The target is AhpD, an alkyl hydroperoxide reductase from Nitrosomonas. The site for our 69-residue minibinder is a mostly helical surface that mixes hydrophobic and charged side chains. Every structure and binding effect here is a computed best guess, and none has been measured.

Target sequence: MSQALSESTQLPSDLASAILFEIEQTFRGQVPNLFQAYAKYPPLLEASWNKFKSIMLAGKLRREVKEVMALLISHDNECKYCVAAHTAVLHEMRFNEEKIAGMLQNVLPPVFTEKEMALIKFARKANNDWHKISETNIKELFDLGIDESELLEAFGVMEMFIAFNRFADVMGIEIDF

Starting binder: GLTFYELYGRLQASADVRRRLRELMEEIRRARRAAGIDPDATLEPFLFSRAELLRIAEFYRRMREELAQ

Computed backbone of the complex, before any changes:
């Protein structure tokens, strides 16, 4: 088959394979069902994976902080897939069942700083009740020493998990964690 | 036809594809060393740069074409 046919659909299929390879290396030889489903439309796989890498696997905020944000947002959005996924990740990070249950009830353990707790609560409120976030609320976050990049990173986690939560639920993604 | 994940899985099951992929990974590591970059460090965003991902995509294109023969 000539390069011309491959190029007419090239980027979707061949880049999708490279992205799946990177995902597999990231998750110890496993491609999560969520990303397998996104692979049915490669442009969405690429966009979704690039956002995940940029927001969850890099940035200024500790990974644990962002995993808690993901868990709480997914719980509030009633996404069983994402709750299972991020519960499993937090268990690997040594958060026991009691700490996870407490965090679901807004009891954040002292391993998190005041700044980190405020960001977790901000992300949760931005998902549930965005209409009640005022300029004063944002100023209070800055007064704690949170900078604009950290605030946007927390917001990025929230908006990304709204998308993942909705996709997983609508598409019926089977839990694989 | 095959979904993208099914095609990926078929290629990854081939011992020859896995061997050639390991060779490609070593070529990438050598290029990083030649550029003064830690071959095990991720640059951006993490495991592979954009240029490296495109090189891996070209590898999978060739493997797909060979599978079709």
């Amino acid at each position: 088959m000539s390069q011309a046919l491959s190029e007419s659909t090239q980027l979707p299929s061949d880049l999708a394979s490279a992205i799946l390879f990177e995902i597999e290396q990231t998750f110890r030889g496993q491609v999560p069902n969520l990303f397998q489903a996104y692979a049915k439309y490669p442009p969405l796989l690429e966009a979704s994976w690039n956002k995940f890498k940029s927001i969850m696997l890099a940035g200024k905020l500790r990974r644990e902080v962002k995993e808690v944000m993901a868990l709480l947002i997914s719980h509030d959005n009633e996404c069983k897939y994402c709750v299972a996924a991020h519960t499993a990740v937090l268990h690997e990070m040594r958060f026991n069942e009691e700490k996870i249950a407490g965090m679901l009830q807004n009891v954040l353990p002292p391993v998190f700083t005041e700044k980190e707790m405020a960001l977790i609560k901000f992300a949760r409120k931005a998902n549930n009740d965005w209409h009640k976030i005022s300029e004063t609320n944002i100023k209070e976050l800055f007064d704690l020493g949170i900078d604009e990049s950290e605030l946007l990173e927390a917001f990025g986690v929230m908006e990304m998990f709204i998308a993942f939560n909705r996709f997983a639920d609508v598409m019926g993604i089977e839990i694989d964690f | 036809g095959l979904t993208f994940y099914e095609l990926y899985g078929r290629l990854q099951a081939s011992a020859d594809v896995r061997r050639r992929l390991r060779e490609l990974m070593e070529e990438i590591r050598r290029a990083r060393r030649a550029a003064g970059i830690d071959p095990d460090a991720t640059l951006e965003p993490f495991l592979f740069s954009r240029a490296e991902l495109l090189r891996i995509a070209e590898f999978y294109r060739r493997m797909r074409e060979e599978l079709a023969q």

Each trial makes replacements in the parent, the best binder so far.

## Trial 1: Leu53Met

Leu53, in the binder's third helix, rests against target Ala18 and Glu22. Introducing Leu53Met keeps predicted affinity about the same, so the parent stays. Methionine holds both contacts and adds target Ile19, suggesting that another flexible hydrophobic chain serves equally well.

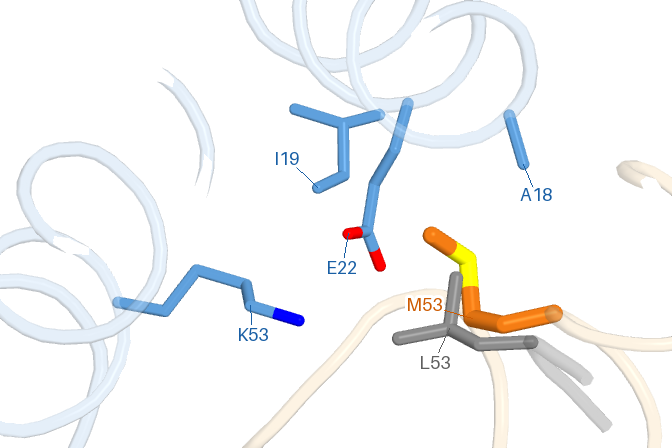
Leu53Met beside target Ala18, Ile19 and Glu22, with the old side chain gray, the new one orange and the target blue. Only one of the repeated predictions is pictured each time, with dashes for its possible hydrogen bonds; only those that persist from model to model count as bonds in the text.

## Trial 2: Tyr8Met

Tyr8, in the binder's first helix, lies against target Ser17, Leu20, Phe21 and Glu24, hydrogen bonding to Glu24 and the Phe21 backbone. With Tyr8Met, predicted affinity falls sharply. No reliable pose emerges, perhaps because methionine has neither the ring nor the hydroxyl.

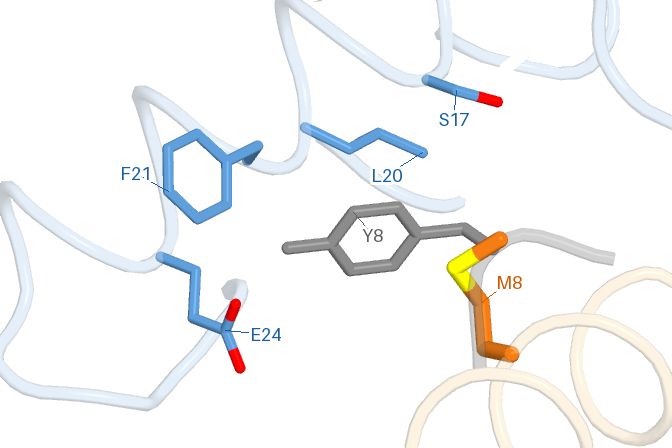
Tyr8Met with target Ser17, Leu20, Phe21 and Glu24.

## Trial 3: Leu47Asn and Ala57Leu

Binder loop residue Leu47 touches target Glu22 and Gln25, while third-helix Ala57 meets target Asp14. Here is the call for the pair: predicted binding is far down. The binder cannot be placed with confidence. Lost loop packing or crowding at position 57 could be responsible.

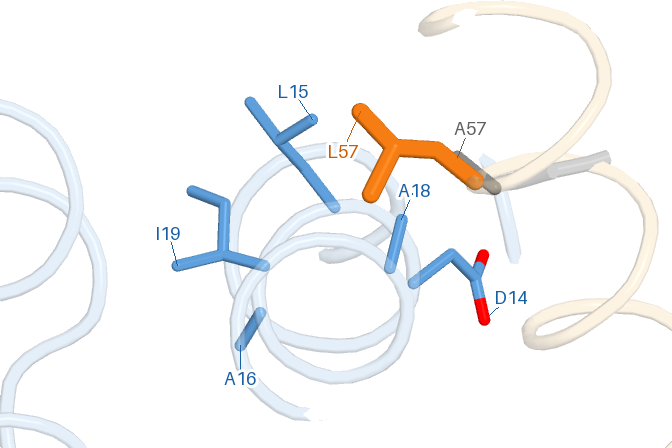
Ala57Leu laid onto the parent's pose, near target Asp14, Leu15 and Ala18.

## Trial 4: Leu53Asp

The parent's Leu53 contacts target Ala18 and Glu22. Leu53Asp is predicted to impair binding severely, leaving no dependable pose. Since methionine is tolerated, the likely trouble is a short, negative side chain that gives up hydrophobic contact beside an acidic target residue.

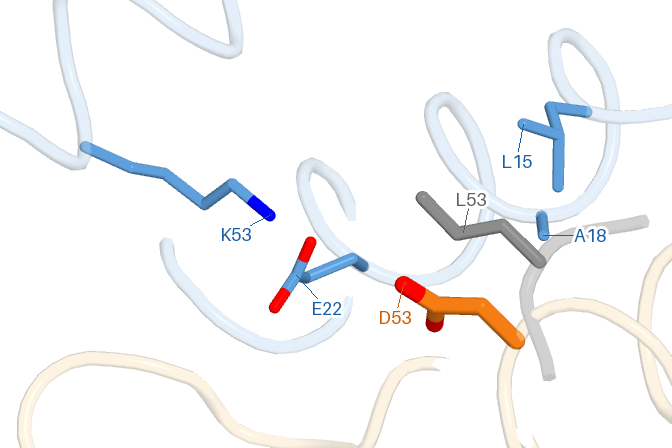
Leu53Asp with target Leu15, Ala18 and Glu22.

## Trial 5: Tyr5Arg and Phe48Ile

First-helix Tyr5 covers target Leu20, Val31 and Gln36. Loop residue Phe48 sits against target Phe21 and Glu22, with a backbone hydrogen bond to the latter. Tyr5Arg with Phe48Ile: a much worse predicted binder. The pose is uncertain, and losing either aromatic ring might explain the drop.

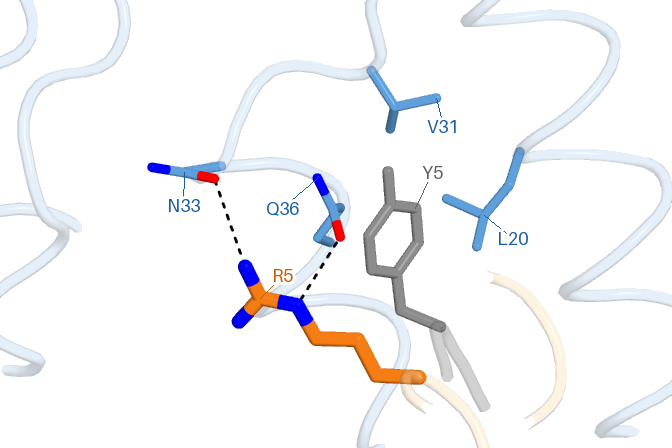
Tyr5Arg with target Leu20, Val31 and Gln36.

## Trial 6: Tyr8Leu and Leu53Asn

Binder Tyr8 reaches from target Ser17 to Glu24, and Leu53 meets target Ala18 and Glu22. Introducing Tyr8Leu and Leu53Asn greatly lowers predicted affinity. There is no trustworthy pose, which echoes the earlier costs of removing the ring at 8 and making 53 polar.

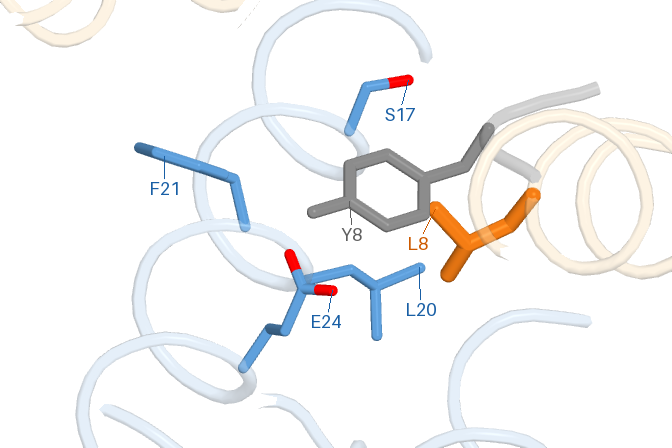
Tyr8Leu with target Ser17, Leu20, Phe21 and Glu24.

## Trial 7: Pro45Gly

Pro45, in the binder's loop, only grazes target Lys53. With Pro45Gly, predicted affinity rises greatly, and this variant becomes the parent. Glycine merely brushes target Leu57, so contacts do not explain the gain. Releasing proline's backbone constraint may let the loop settle better.

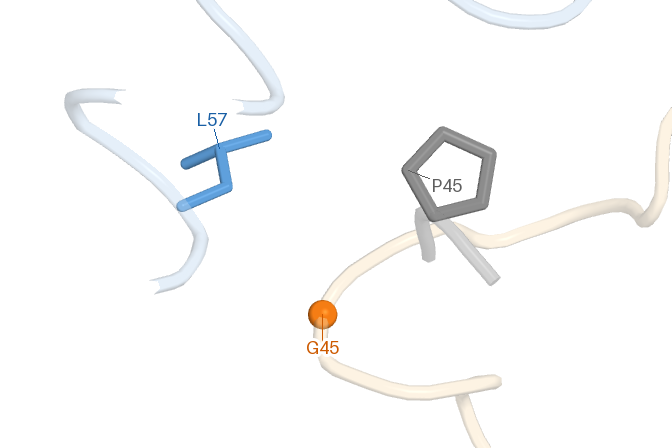
Pro45Gly near target Leu57, with the old binder laid onto the new pose.

## Trial 8: Phe48Gly and Ile56Val

Binder Phe48 engages target Phe21 and Glu22, and third-helix Ile56 touches target Ala18 and Phe21. The call for these replacements: predicted binding is down. Gly48 makes no lasting contact, and Val56 keeps only Ala18. Both withdraw from target Phe21, a plausible cost.

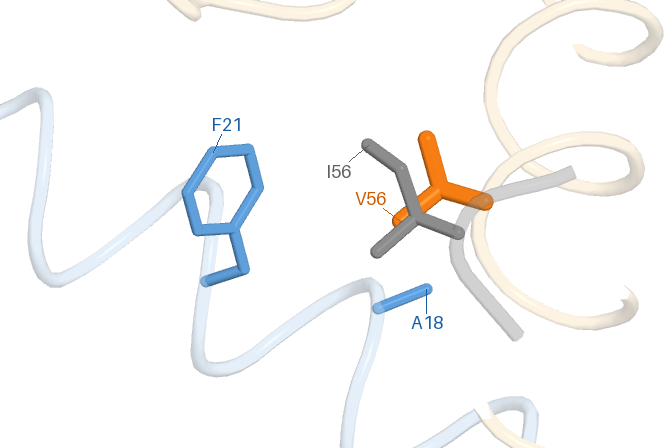
Ile56Val with target Ala18 and Phe21.

## Trial 9: Gly9Arg and Phe46Gly

First-helix Gly9 has no stable target contact, while loop residue Phe46 leans on target Lys53 and Ser54. Together, the replacements are expected to improve binding, and both carry forward. Arg9 finds no steady partner and Gly46 skims target Glu22 and Lys53, but binder Leu47 gains a backbone hydrogen bond to Glu22. A steadier helix or a freer loop could each help.

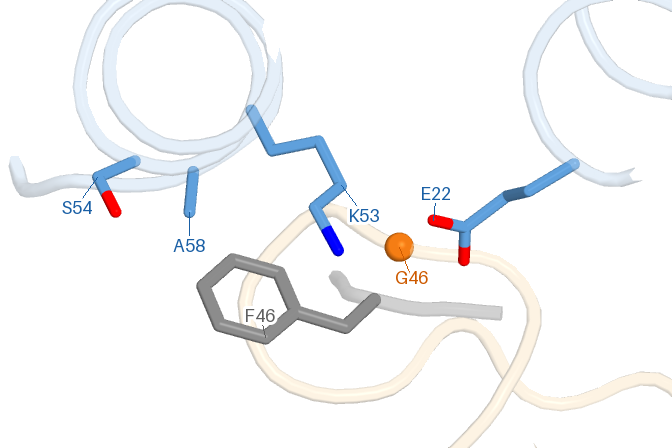
Phe46Gly with target Glu22, Lys53 and Ser54.

## Trial 10: Tyr8Arg

In this parent, Tyr8 contacts target Ser17, Leu20 and Phe21 and hydrogen bonds to Glu24. Tyr8Arg: a worse binder, by prediction. The pose shifts, and arginine forms a salt bridge with Glu24 but leaves the other three. Charge pairing apparently cannot replace the ring's packing.

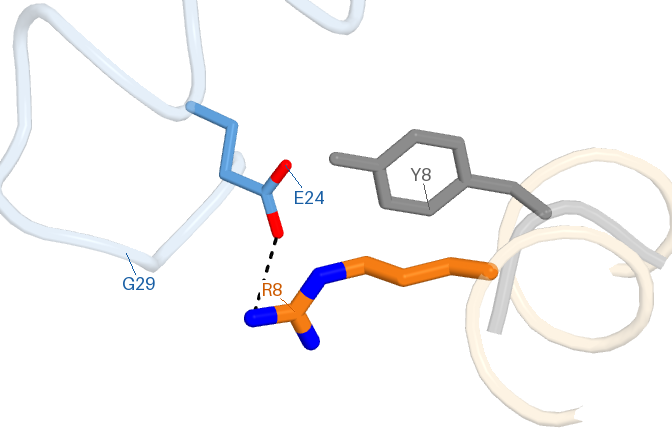
Tyr8Arg near target Glu24 and Gly29, with the old binder laid onto the new pose.

## Trial 11: Gln12Tyr and Gly45Glu

First-helix Gln12 hydrogen bonds to target Glu24, and Gly45 lightly brushes target Lys53, Leu57 and Ala58. Introducing both replacements lowers predicted affinity steeply. Tyr12 now meets target Phe21, and Glu45 makes a backbone hydrogen bond with target Lys53. Losing glycine's flexibility may outweigh these contacts, though the bulky tyrosine could also be at fault.

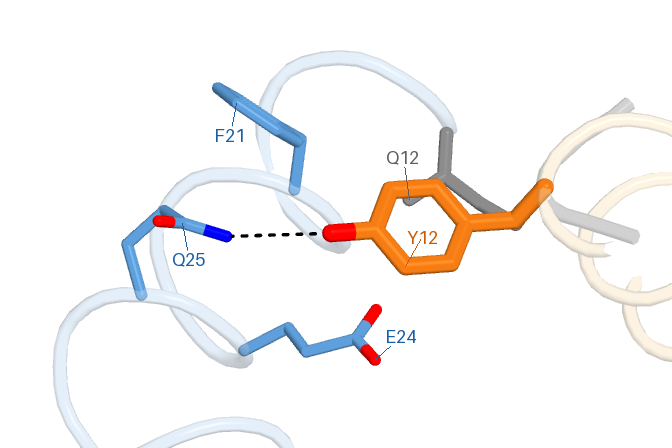
Gln12Tyr with target Phe21, Glu24 and Gln25.

## Trial 12: Tyr5His

Binder Tyr5 now touches target Leu20, Val31, Gln36 and Ala39. With Tyr5His, predicted affinity stays about where it was, and the parent is retained. Histidine keeps Leu20 and Gln36, so a smaller ring seems sufficient.

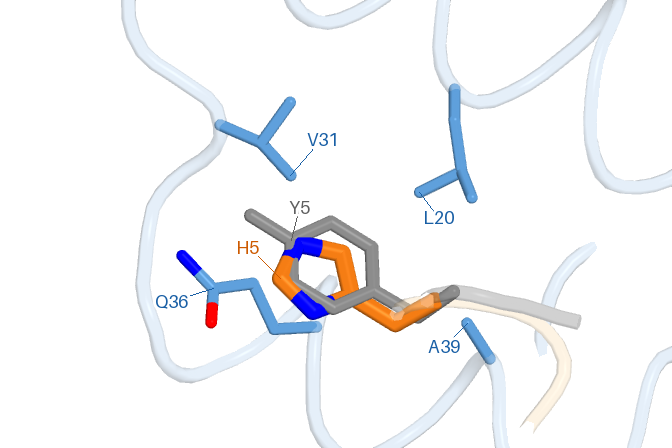
Tyr5His with target Leu20, Val31, Gln36 and Ala39.

## Trial 13: Phe4Ala and Gln12Met

First-helix Phe4 rests on target Ser8, Ser13 and Pro42, while Gln12 hydrogen bonds to target Glu24. The call here: predicted binding is up, and both replacements join the parent. Ala4 meets target Ser13 and Ala39, Met12 grazes target Phe21, and binder Thr3 reaches target Lys40. Less bulk may let the helix sit more snugly, but neither replacement is tested alone.

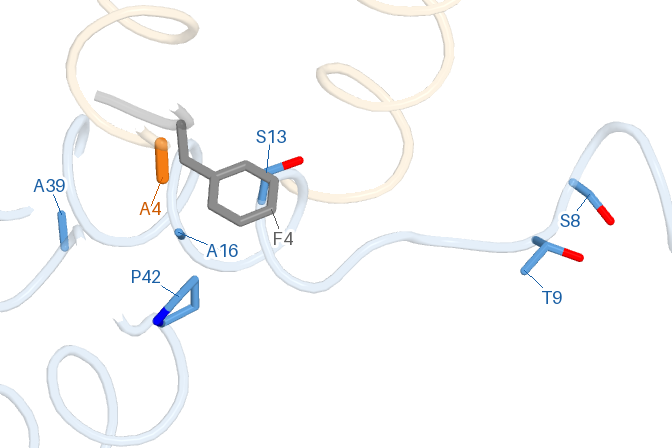
Phe4Ala with target Ser8, Ser13, Ala39 and Pro42.

## Trial 14: Ser14Asn

Ser14 lies in a binder loop without a steady target partner. Ser14Asn is predicted to make little difference to binding and is not kept. Asparagine finds no partner either, as fits a position outside the interface.

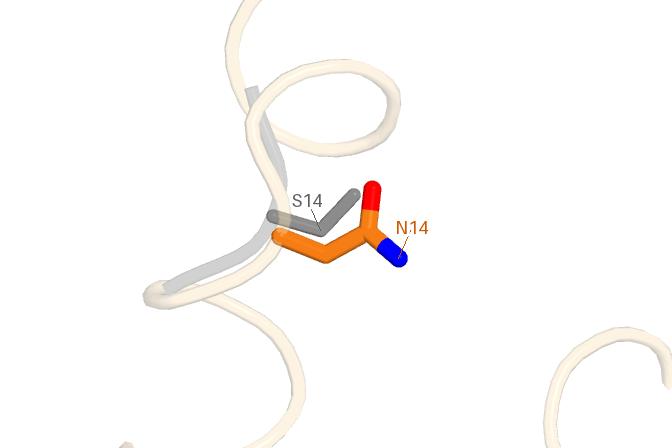
Ser14Asn, with no target residue near enough to draw.

## Trial 15: Phe48Trp and Arg50Glu

Binder Phe48 contacts target Phe21 and Glu22, and third-helix Arg50 forms a salt bridge with target Glu46. Phe48Trp with Arg50Glu: essentially no change in predicted binding, so the parent stands. Tryptophan preserves the old contacts and adds target Gln25, while Glu50 loses the bridge. That bridge may be dispensable, or the two effects may cancel.

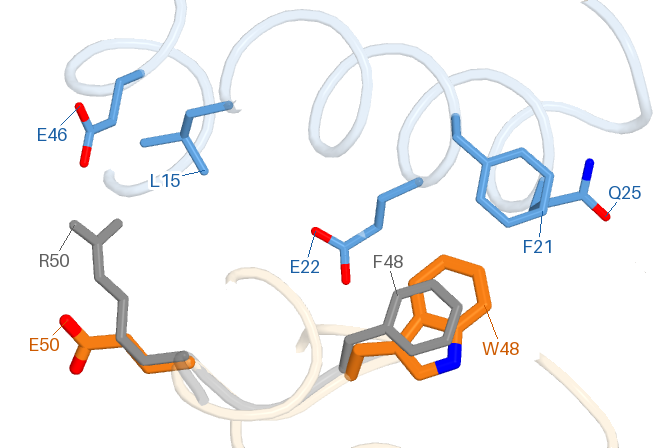
Phe48Trp and Arg50Glu with target Phe21, Glu22, Gln25 and Glu46.

## Trial 16: Ile56Leu and Arg61Ile

In the binder's third helix, Ile56 touches target Ala18, and Arg61 reaches target Ser8, Gln10 and Asp14. Introducing this pair lowers predicted affinity. Leu56 adds target Phe21, but Ile61 retains only Asp14, and binder Arg64 leaves target Leu11. Losing arginine's reach is one possible cause, and the altered shape at 56 is another.

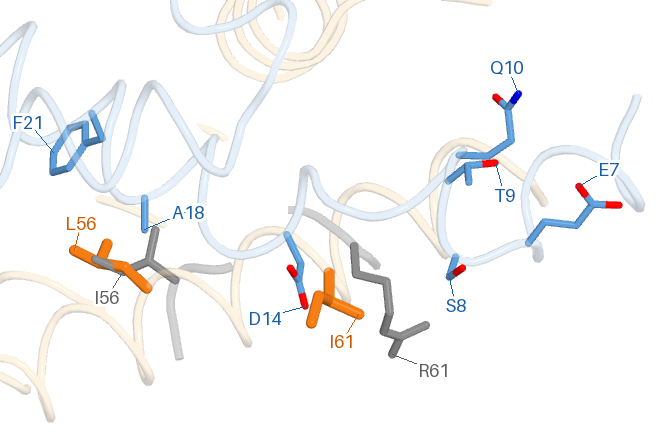
Arg61Ile and Ile56Leu with target Ser8, Gln10, Asp14, Ala18 and Phe21.

## Trial 17: Met12Gln and Ala13Ser

Binder Met12 just brushes target Phe21, and its neighbor Ala13 has no stable target contact. With both replacements, predicted affinity stays roughly level, and neither is kept. Gln12 also brushes Phe21, while Ser13 remains unengaged. This hints that Phe4Ala matters more than Gln12Met in trial 13.

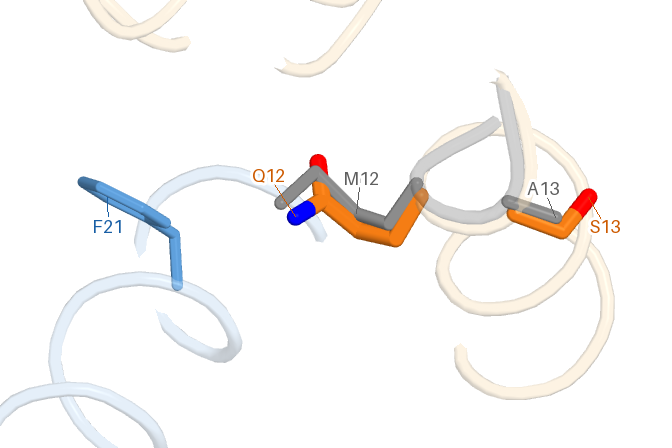
Met12Gln and Ala13Ser near target Phe21.

## What the predictions favor

The best design comes from trial 13. It carries Phe4Ala, Gly9Arg, Gln12Met, Pro45Gly and Phe46Gly, and is predicted to bind far better than the start.

Final binder: GLTAYELYRRLMASADVRRRLRELMEEIRRARRAAGIDPDATLEGGLFSRAELLRIAEFYRRMREELAQ

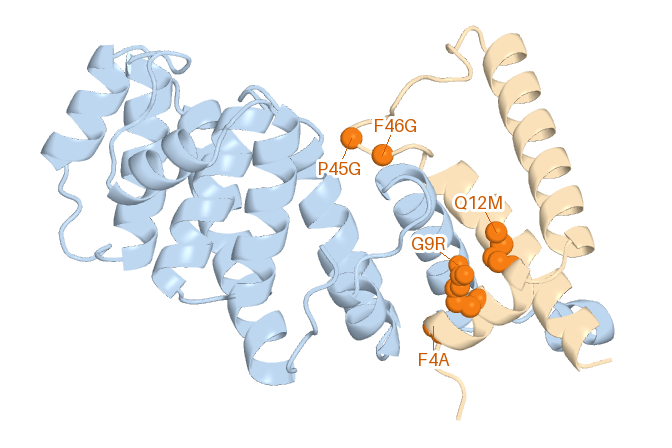
The final complex, with the target pale blue, the binder pale orange and side chains that differ from the start as orange spheres.

The confidently modelled interface centers on the target helix bearing Ala18, Phe21, Glu22 and Glu24. Binder Tyr8, Leu21, Met25, Phe48 and Tyr60 surround target Phe21. Nearby, binder Arg9 pairs with target Glu24 in the final model, and binder Arg61 and Arg64 engage target Asp14.

On the binder, the predictions favor tyrosine at 8, rings at 5 and 48, and leucine or methionine at 53. They also favor glycine at 45, in the loop whose backbone hydrogen bonds to target Glu22. Alanine at 4, arginine at 9 and 61, and glycine at 46 have support only from paired replacements.

They argue against removing the ring at 8 or putting a short acidic residue at 53. More tentatively, they warn against thinning the packing around target Phe21 or taking flexibility back out of the loop.